# Tuning an antibody Fv against an Acinetobacter efflux pump protein

The target is an Acinetobacter RND efflux pump membrane fusion protein, of the kind containing a barrel-sandwich domain.

Target sequence, possibly a single domain: MIREQIENKQKQMGVLSQRRATTVRTKELYQEQYKLGTRTVVDLLNAEQAIHSAAQEIESARYDIYSAIVQYIQVTGRTRDIYALNSISIQGFEVQP

Starting Fv: VH: QVQLVQSGAEVKKPGSSVKVSCKASGYDFTGLQLNWVRQAPGQGLEWMGWIDTDVDVTYYNPKFKGRVTITADKSTSTAYMELSSLRSEDTAVYYCARESSGSALDYWGQGTTVTVSS VL: DIVMTQSPDSLAVSLGERATINCRSSQSLLDEFELNALEWYQQKPGQPPKLLIYKASLRASGVPDRFSGSGSGTDFTLTISSLQAEDVAVYYCFHNYGTLYTFGGGTKVEIK

Co-folded model of the target and the binder:
Amino acid sequence: MIREQIENKQKQMGVLSQRRATTVRTKELYQEQYKLGTRTVVDLLNAEQAIHSAAQEIESARYDIYSAIVQYIQVTGRTRDIYALNSISIQGFEVQP
Amino acid sequence: QVQLVQSGAEVKKPGSSVKVSCKASGYDFTGLQLNWVRQAPGQGLEWMGWIDTDVDVTYYNPKFKGRVTITADKSTSTAYMELSSLRSEDTAVYYCARESSGSALDYWGQGTTVTVSS
Amino acid sequence: DIVMTQSPDSLAVSLGERATINCRSSQSLLDEFELNALEWYQQKPGQPPKLLIYKASLRASGVPDRFSGSGSGTDFTLTISSLQAEDVAVYYCFHNYGTLYTFGGGTKVEIK
């Protein structure tokens, strides 16, 4: 149950990571287009807000994974099993997809 | 100034593993997606997977899942791709590439030739 | 899984003539910003690929004006308006939509 929670959050983190990458790429494009006068400041601000939203969701998911790992350790006492389950680096843990 | 420098060529036997390195310089390594792409002799480009160097999340082409492991060491700004249980059809040039300027694969390493022969 | 289909497999074009390469995806590559997650790469023998076009239609830095990309959704085209000797290469389309990426099969462009 807690293990399944961690695995689901790892998958969510991967999707959020891709969304952040796409949004950053879009902002970089919009910045150049804005400098050339072919893109509005509204589009640039929307891209900045999307980056902030993605970053906030990533930090929330990182915290949720950390909390689930701590809860799993408290219930089981098995720190090594959690290392085998994930490759995301959270304060001495790795999380894998 | 962005550079991706890969490790040297490898000759391997079937059933063994290879680990190719990709050292990045000229940018902040953390938080950018790094991809691995291979090309067998006379064949097309084949995407293998990416890693997000901020959160260490990886995604792999399902063709390679189970045999490919992509990792990164932030302290040395180096990414690694390890391919296990090597077969002759894994003979290829292996590239690392990173995102930039609205593109996923704007900067490429020089390539690492891996030859698998019995 | 998004399948990328390029055509033709090879193309012979006279110097100064137009070369046209097609790429079709099995589903739309249009993202949430209404930009196509489609790129074109040029590869010459013994070299890494080189980015030509991103977001379906935008030229990368240093890419000559004779290269242009068009299309949206599922159908995309790379056009070389006046083929030069240095354009002899293999050309690949590539998508970065979602979490799994794929190259097209490639198109070899030769001088007739």

The site is largely helical. Target M13, G14, T26 and L29 offer packing surfaces, Q18 offers hydrogen bonds, and the positive R20 and R25 face acidic binder side chains.

Binder residues are marked VH or VL, and unmarked residues belong to the target. Numbering is sequential along each chain. All structures and outcomes here are computed, not measured.

## Variant 1

Is VH D54→F with VH D56→S predicted to bind more strongly than the start?

Result: No, weaker binding is predicted. VH D54 forms a salt bridge with R20, while VH D56 has no stable partner. The variant cannot be placed reliably, so blaming the lost negative charge is only an inference.

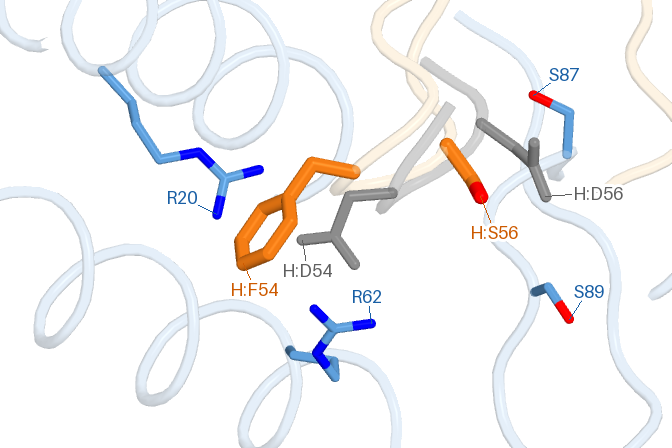
VH D54→F and D56→S overlaid on the earlier pose, with old side chains gray, new ones orange, and target residues, including R20 and R62, blue. Dashes in these pictures mark polar contacts in a single prediction; the description keeps to bonds found in a majority of the models.

## Variant 2

How do VL F33→N and VL Y101→H affect recognition?

Result: Predicted recognition suffers. VL F33 lies against T23, T26 and A50, and VL Y101 packs and hydrogen-bonds with Q18. No dependable pose emerges, but smaller polar replacements plausibly cover less surface.

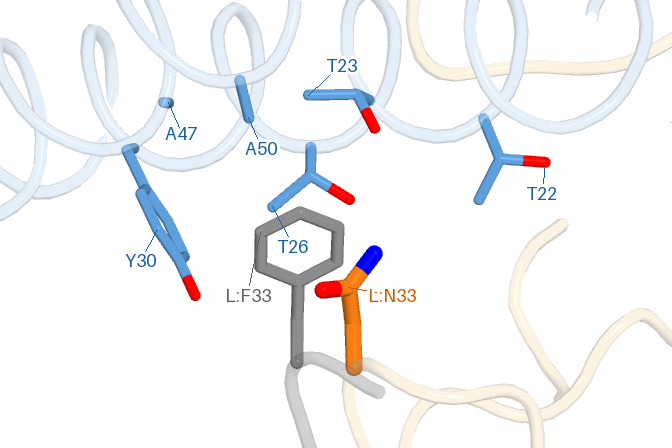
VL F33→N beside target T23, T26 and A50.

## Variant 3

Are VH V55→I, V57→L and S100→K expected to increase affinity?

Result: No, a decrease is expected. Both valines rest on M13, with VH V57 also meeting G14, and VH S100 grazes E28. Larger side chains may crowd the interface, though their placement is uncertain.

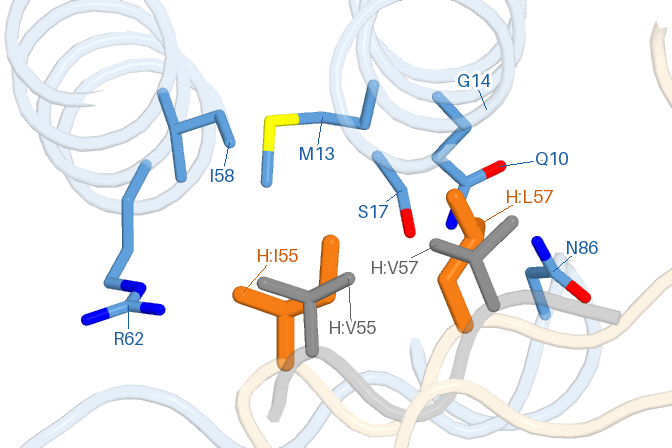
VH V55→I and V57→L near target M13 and G14.

## Variant 4

Is combining VH D54→A, V55→I and S103→K harmful or helpful?

Result: Harmful, the prediction suggests. Alanine cannot keep the salt bridge to R20, isoleucine adds bulk by M13, and lysine replaces a serine that brushes R25. Charge repulsion is possible, but no trustworthy pose supports it.

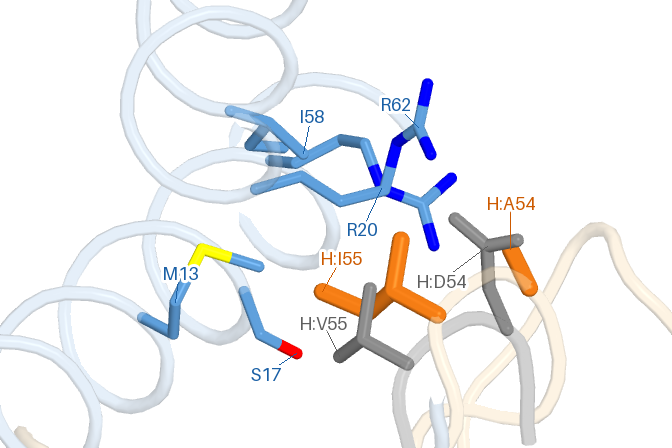
VH D54→A and V55→I near target R20 and M13.

## Variant 5

Are VH W50→E, D52→N and T58→E with VL N96→S an upgrade?

Result: No, a predicted downgrade. VH W50 and the VL N96 backbone engage Q18, VH D52 bonds with S17 and R20, and VH T58 lacks a steady contact. The new arrangement is unresolved, though losing a large ring and a charge pair could both hurt.

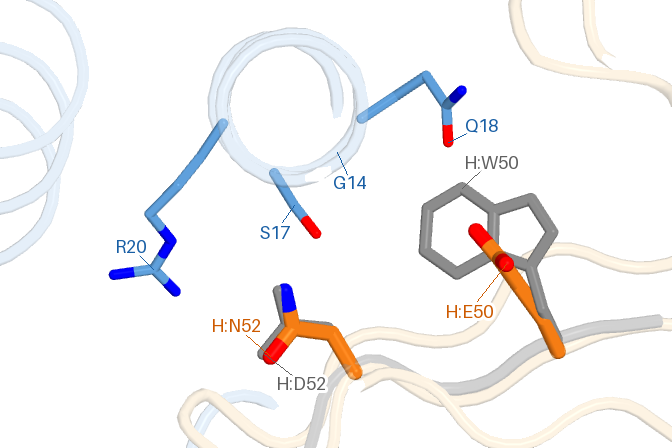
VH W50→E and D52→N overlaid on the earlier pose, by target S17, Q18 and R20.

## Variant 6

With VH W50→S, VH E99→W, VL F33→L and VL G98→R, is the binder stronger or weaker?

Result: Weaker, as modelled. The mutations remove rings facing Q18 and T26, take away the acid paired with R25, and enlarge a glycine whose backbone bonds to Q18. With no reliable pose, the cause stays open. The start remains the running best.

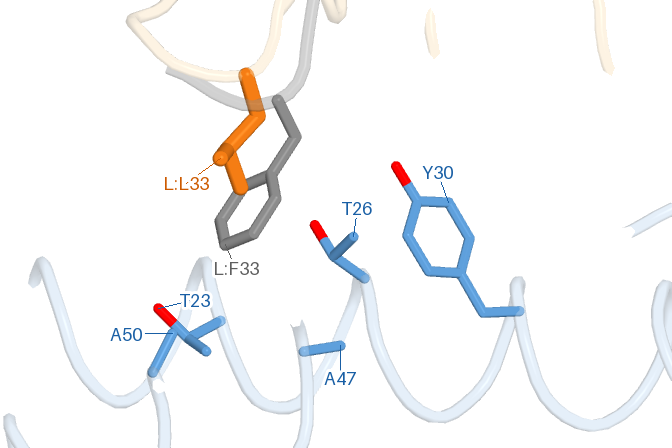
VL F33→L overlaid on the earlier pose, near target T23, T26 and Y30.

## Variant 7

Is VH D54→E with VL T99→P predicted to bind more strongly?

Result: Yes, far stronger binding is predicted. VH E54 packs against R20 in place of the old salt bridge, and VL P99 rests on Q18, where threonine meets both V15 and Q18. The pose shifts, bringing VH V55 to I58 and R62, and VH V57 to S17.

Proline may stiffen its loop, while glutamate keeps the negative charge with longer reach, but their effects cannot be separated. Both mutations enter the running best.

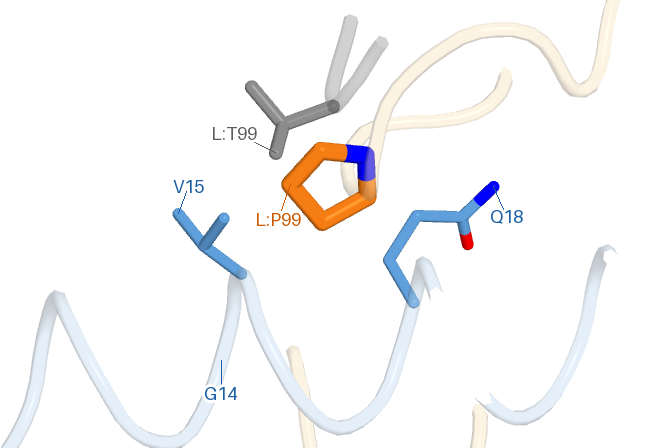
VL T99→P beside target V15 and Q18.

## Variant 8

What do VL D31→P and N96→T do to recognition?

Result: Modelled recognition suffers. A faint contact with T22 and the VL N96 backbone hydrogen bond to Q18 disappear. The pose also moves, breaking the salt bridge from VH E99 to R25, so some damage may be indirect.

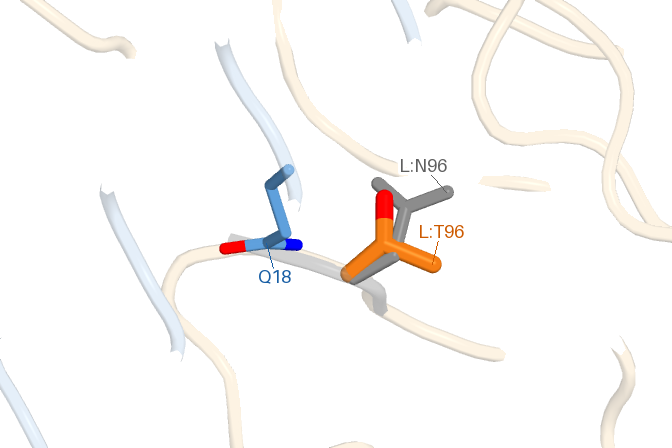
VL N96→T by target Q18, with the old binder overlaid on the new pose.

## Variant 9

Are VH E99→D, VH D106→G and VL N96→D expected to increase affinity?

Result: Yes, an increase is expected. The shorter VH D99 keeps the salt bridge to R25 without sitting close to the like-charged E28. VL D96 retains the backbone bond to Q18 and adds its own bridge to R25. VH position 106 stays out of steady contact, and VH S101 gains a hydrogen bond to E32.

Better charge matching is a likely explanation. All three mutations are carried forward.

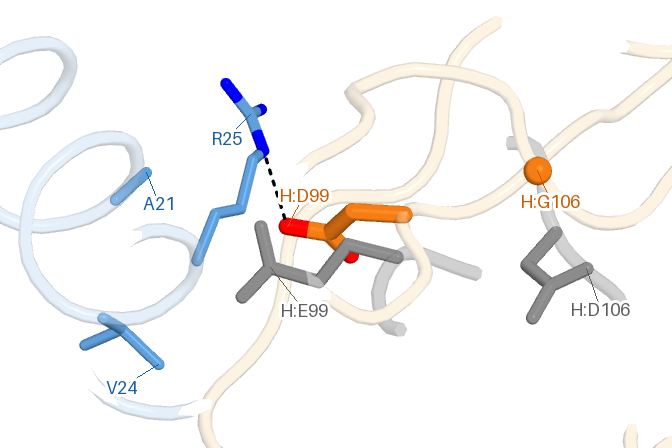
VH E99→D and D106→G, with target A21 and R25.

## Variant 10

Are VH Q33→F, D99→E and S101→R with VL Y101→L harmful or helpful?

Result: Neither, by prediction. VH F33 adds packing on Q18, VH E99 still pairs with R25, and VH R101 turns a hydrogen bond with E32 into a salt bridge. Losing the hydrogen bonds from VH Q33 and VL Y101 to R25 may offset the gains. The running best stands.

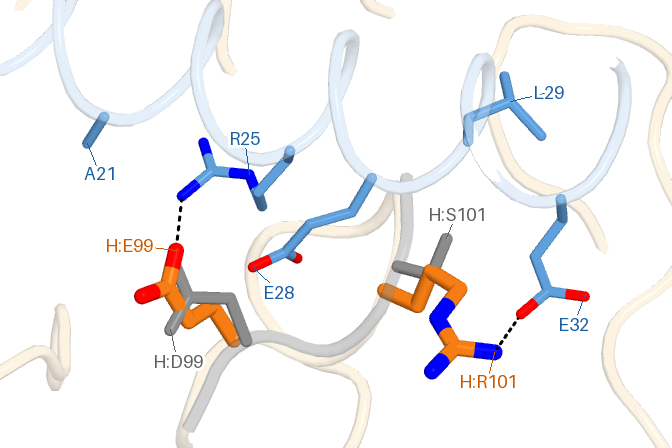
VH S101→R and D99→E near target R25, E28 and E32.

## Variant 11

Is VH Q33→F with VL G98→T and Y101→L an upgrade?

Result: No, more of a predicted sidegrade. VH F33 keeps the A21 contact, VL position 98 still only skims Q18, and VL L101 lets go of Q18 and R25. The contacts do not explain why this costs so little. Nothing is kept.

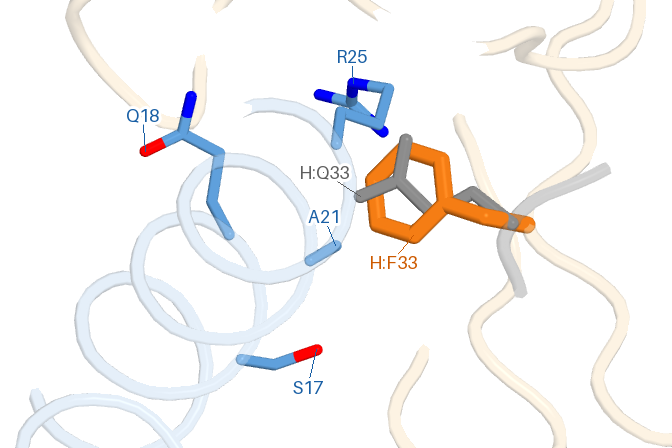
VH Q33→F beside target Q18, A21 and R25.

## Variant 12

With VH S101→T, VH G102→H and VL P99→F, is the binder stronger or weaker?

Result: Weaker, as computed. VH T101 still leans on E28 but lacks serine's hydrogen bonds. VH H102 bonds to E32, giving up glycine's backbone bond to R25. VL F99 holds V15 but loses G14 and Q18. These loops may fit best with compact residues at VH 102 and VL 99.

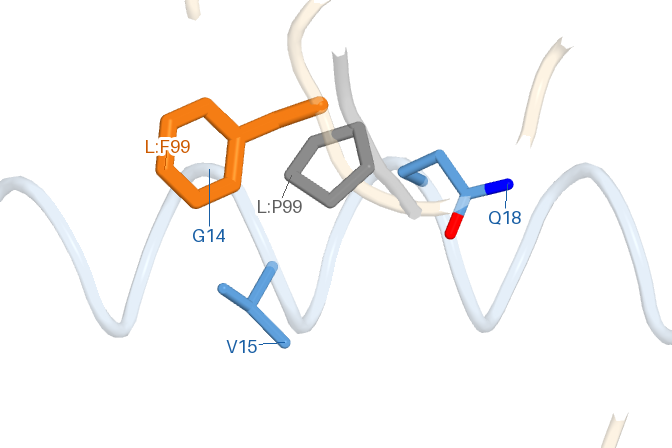
VL P99→F near target G14, V15 and Q18.

## Variant 13

Are VH F29→Y, VH S103→Y and VL G98→T predicted to strengthen binding?

Result: No, predicted binding is comparable. Before and after, VH position 29 has no stable contact, VH 103 grazes R25, and VL 98 grazes Q18. Such marginal involvement may explain the tolerance. The running best is unchanged.

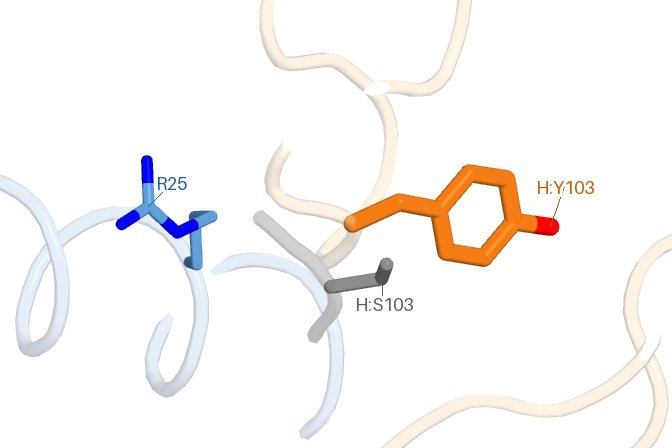
VH S103→Y beside target R25.

## Variant 14

How do VH Y59→T and VL F33→L affect recognition?

Result: Recognition is predicted to suffer. VH Y59 covers G14, and VL F33 spans T23, T26 and Y30. Their smaller replacements hardly reach the target, suggesting that these surfaces suit broad rings.

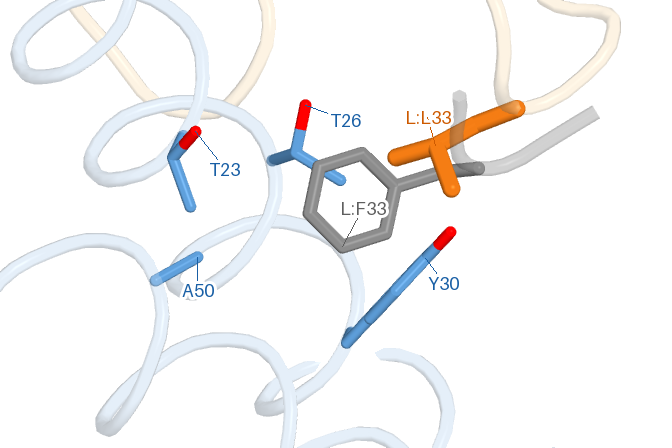
VL F33→L near target T23, T26 and Y30.

## Variant 15

Are VH Q33→F, L34→A and S103→T with VL A37→L expected to increase affinity?

Result: Yes, higher affinity is expected. VH F33 trades a hydrogen bond to R25 for packing on Q18 while keeping A21, and VL L37 reaches T22, which alanine does not. VH position 34 stays out of contact, and VH 103 still brushes R25.

Added nonpolar packing may outweigh VH V55 losing I58 and R62. Unlike variants 10 and 11, this one pairs VH F33 with VL Y101, though no mutation is tested alone. All four join the running best.

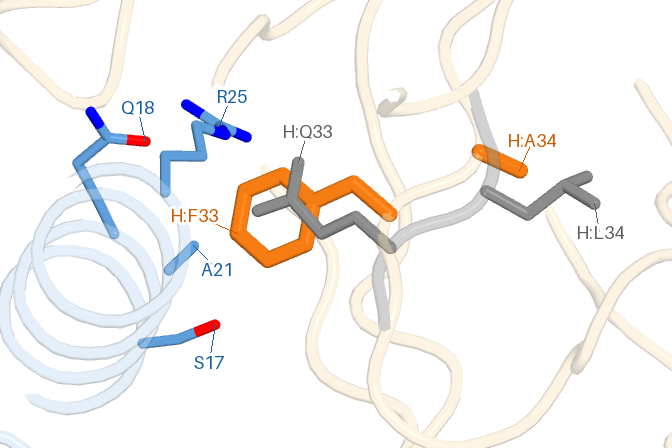
VH Q33→F and L34→A, with target Q18 and A21.

## Variant 16

Is VH T58→I with VL L35→K and P99→R harmful or helpful?

Result: Very harmful, the prediction says. VL K35 leaves leucine's patch on T26 and L29 for Y30, close to R39. VL R99 trades Q18 for K11, G14 and V15. Both new positive charges sit near positive target residues, and repulsion probably outweighs the fresh contacts of VH I58 with I88 and Q91.

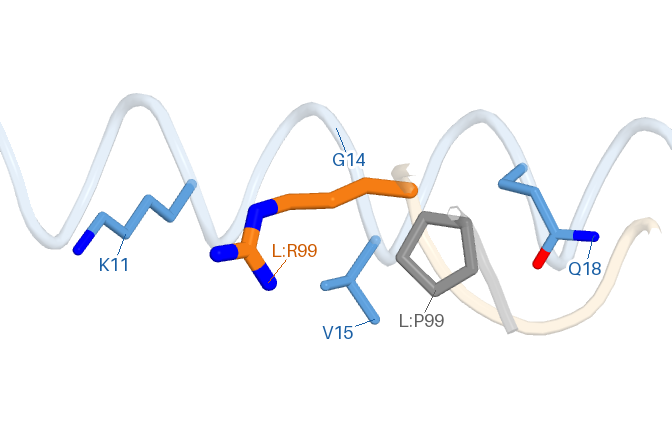
VL P99→R near target K11, V15 and Q18.

## Variant 17

Are VH F33→H, VH D56→T, VL P99→N and VL Y101→Q an upgrade?

Result: No, a computed downgrade. VH H33 preserves the ring packing and adds a bond to S17, but VH T56 loses G92 and VL N99 exchanges Q18 for V15. VL Q101 still bonds to Q18 but releases R25, as does VH D99. That looser hold on R25 may matter most.

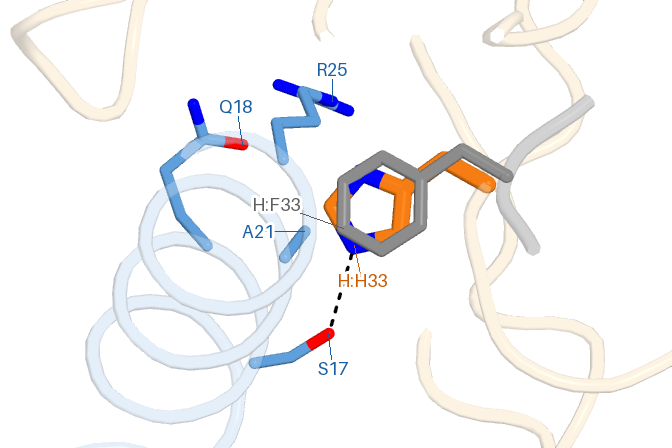
VH F33→H beside target S17, Q18 and A21.

## What this target wants

The overall best is variant 15, predicted to bind far better than the start, with moderate confidence in its interface. It carries VH Q33→F, L34→A, D54→E, E99→D, S103→T and D106→G, plus VL A37→L, N96→D and T99→P.

Final Fv: VH: QVQLVQSGAEVKKPGSSVKVSCKASGYDFTGLFANWVRQAPGQGLEWMGWIDTEVDVTYYNPKFKGRVTITADKSTSTAYMELSSLRSEDTAVYYCARDSSGTALGYWGQGTTVTVSS VL: DIVMTQSPDSLAVSLGERATINCRSSQSLLDEFELNLLEWYQQKPGQPPKLLIYKASLRASGVPDRFSGSGSGTDFTLTISSLQAEDVAVYYCFHDYGPLYTFGGGTKVEIK

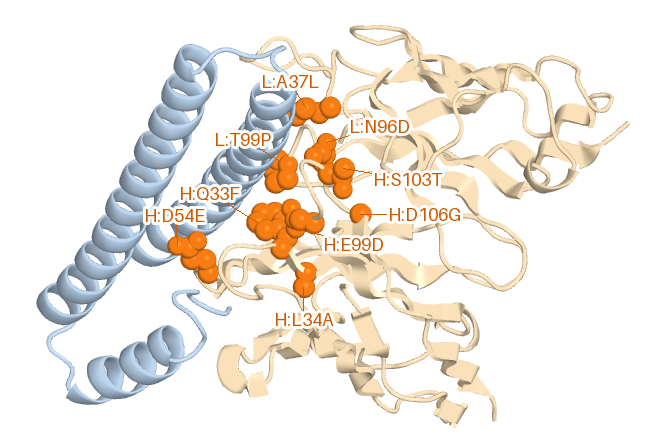
The final complex, with the target pale blue, the binder pale orange and mutated side chains as orange spheres.

The predictions favor acids facing the target's arginines: VH D99 and VL D96 at R25, and VH D52 and E54 at R20. Around Q18, they favor the rings of VH F33, VH W50 and VL Y101, alongside a compact VL P99. They also favor aromatic VH Y59 over G14, aromatic VL F33 across T23, T26 and Y30, and leucines at VL 35 and 37 against T22, T26 and L29.

Because the mutations come in groups, each preference is an inference. The modelled outcomes argue against placing positive charges near K11 or R39, shrinking VL F33, replacing VL P99, or breaking the salt bridges to R25.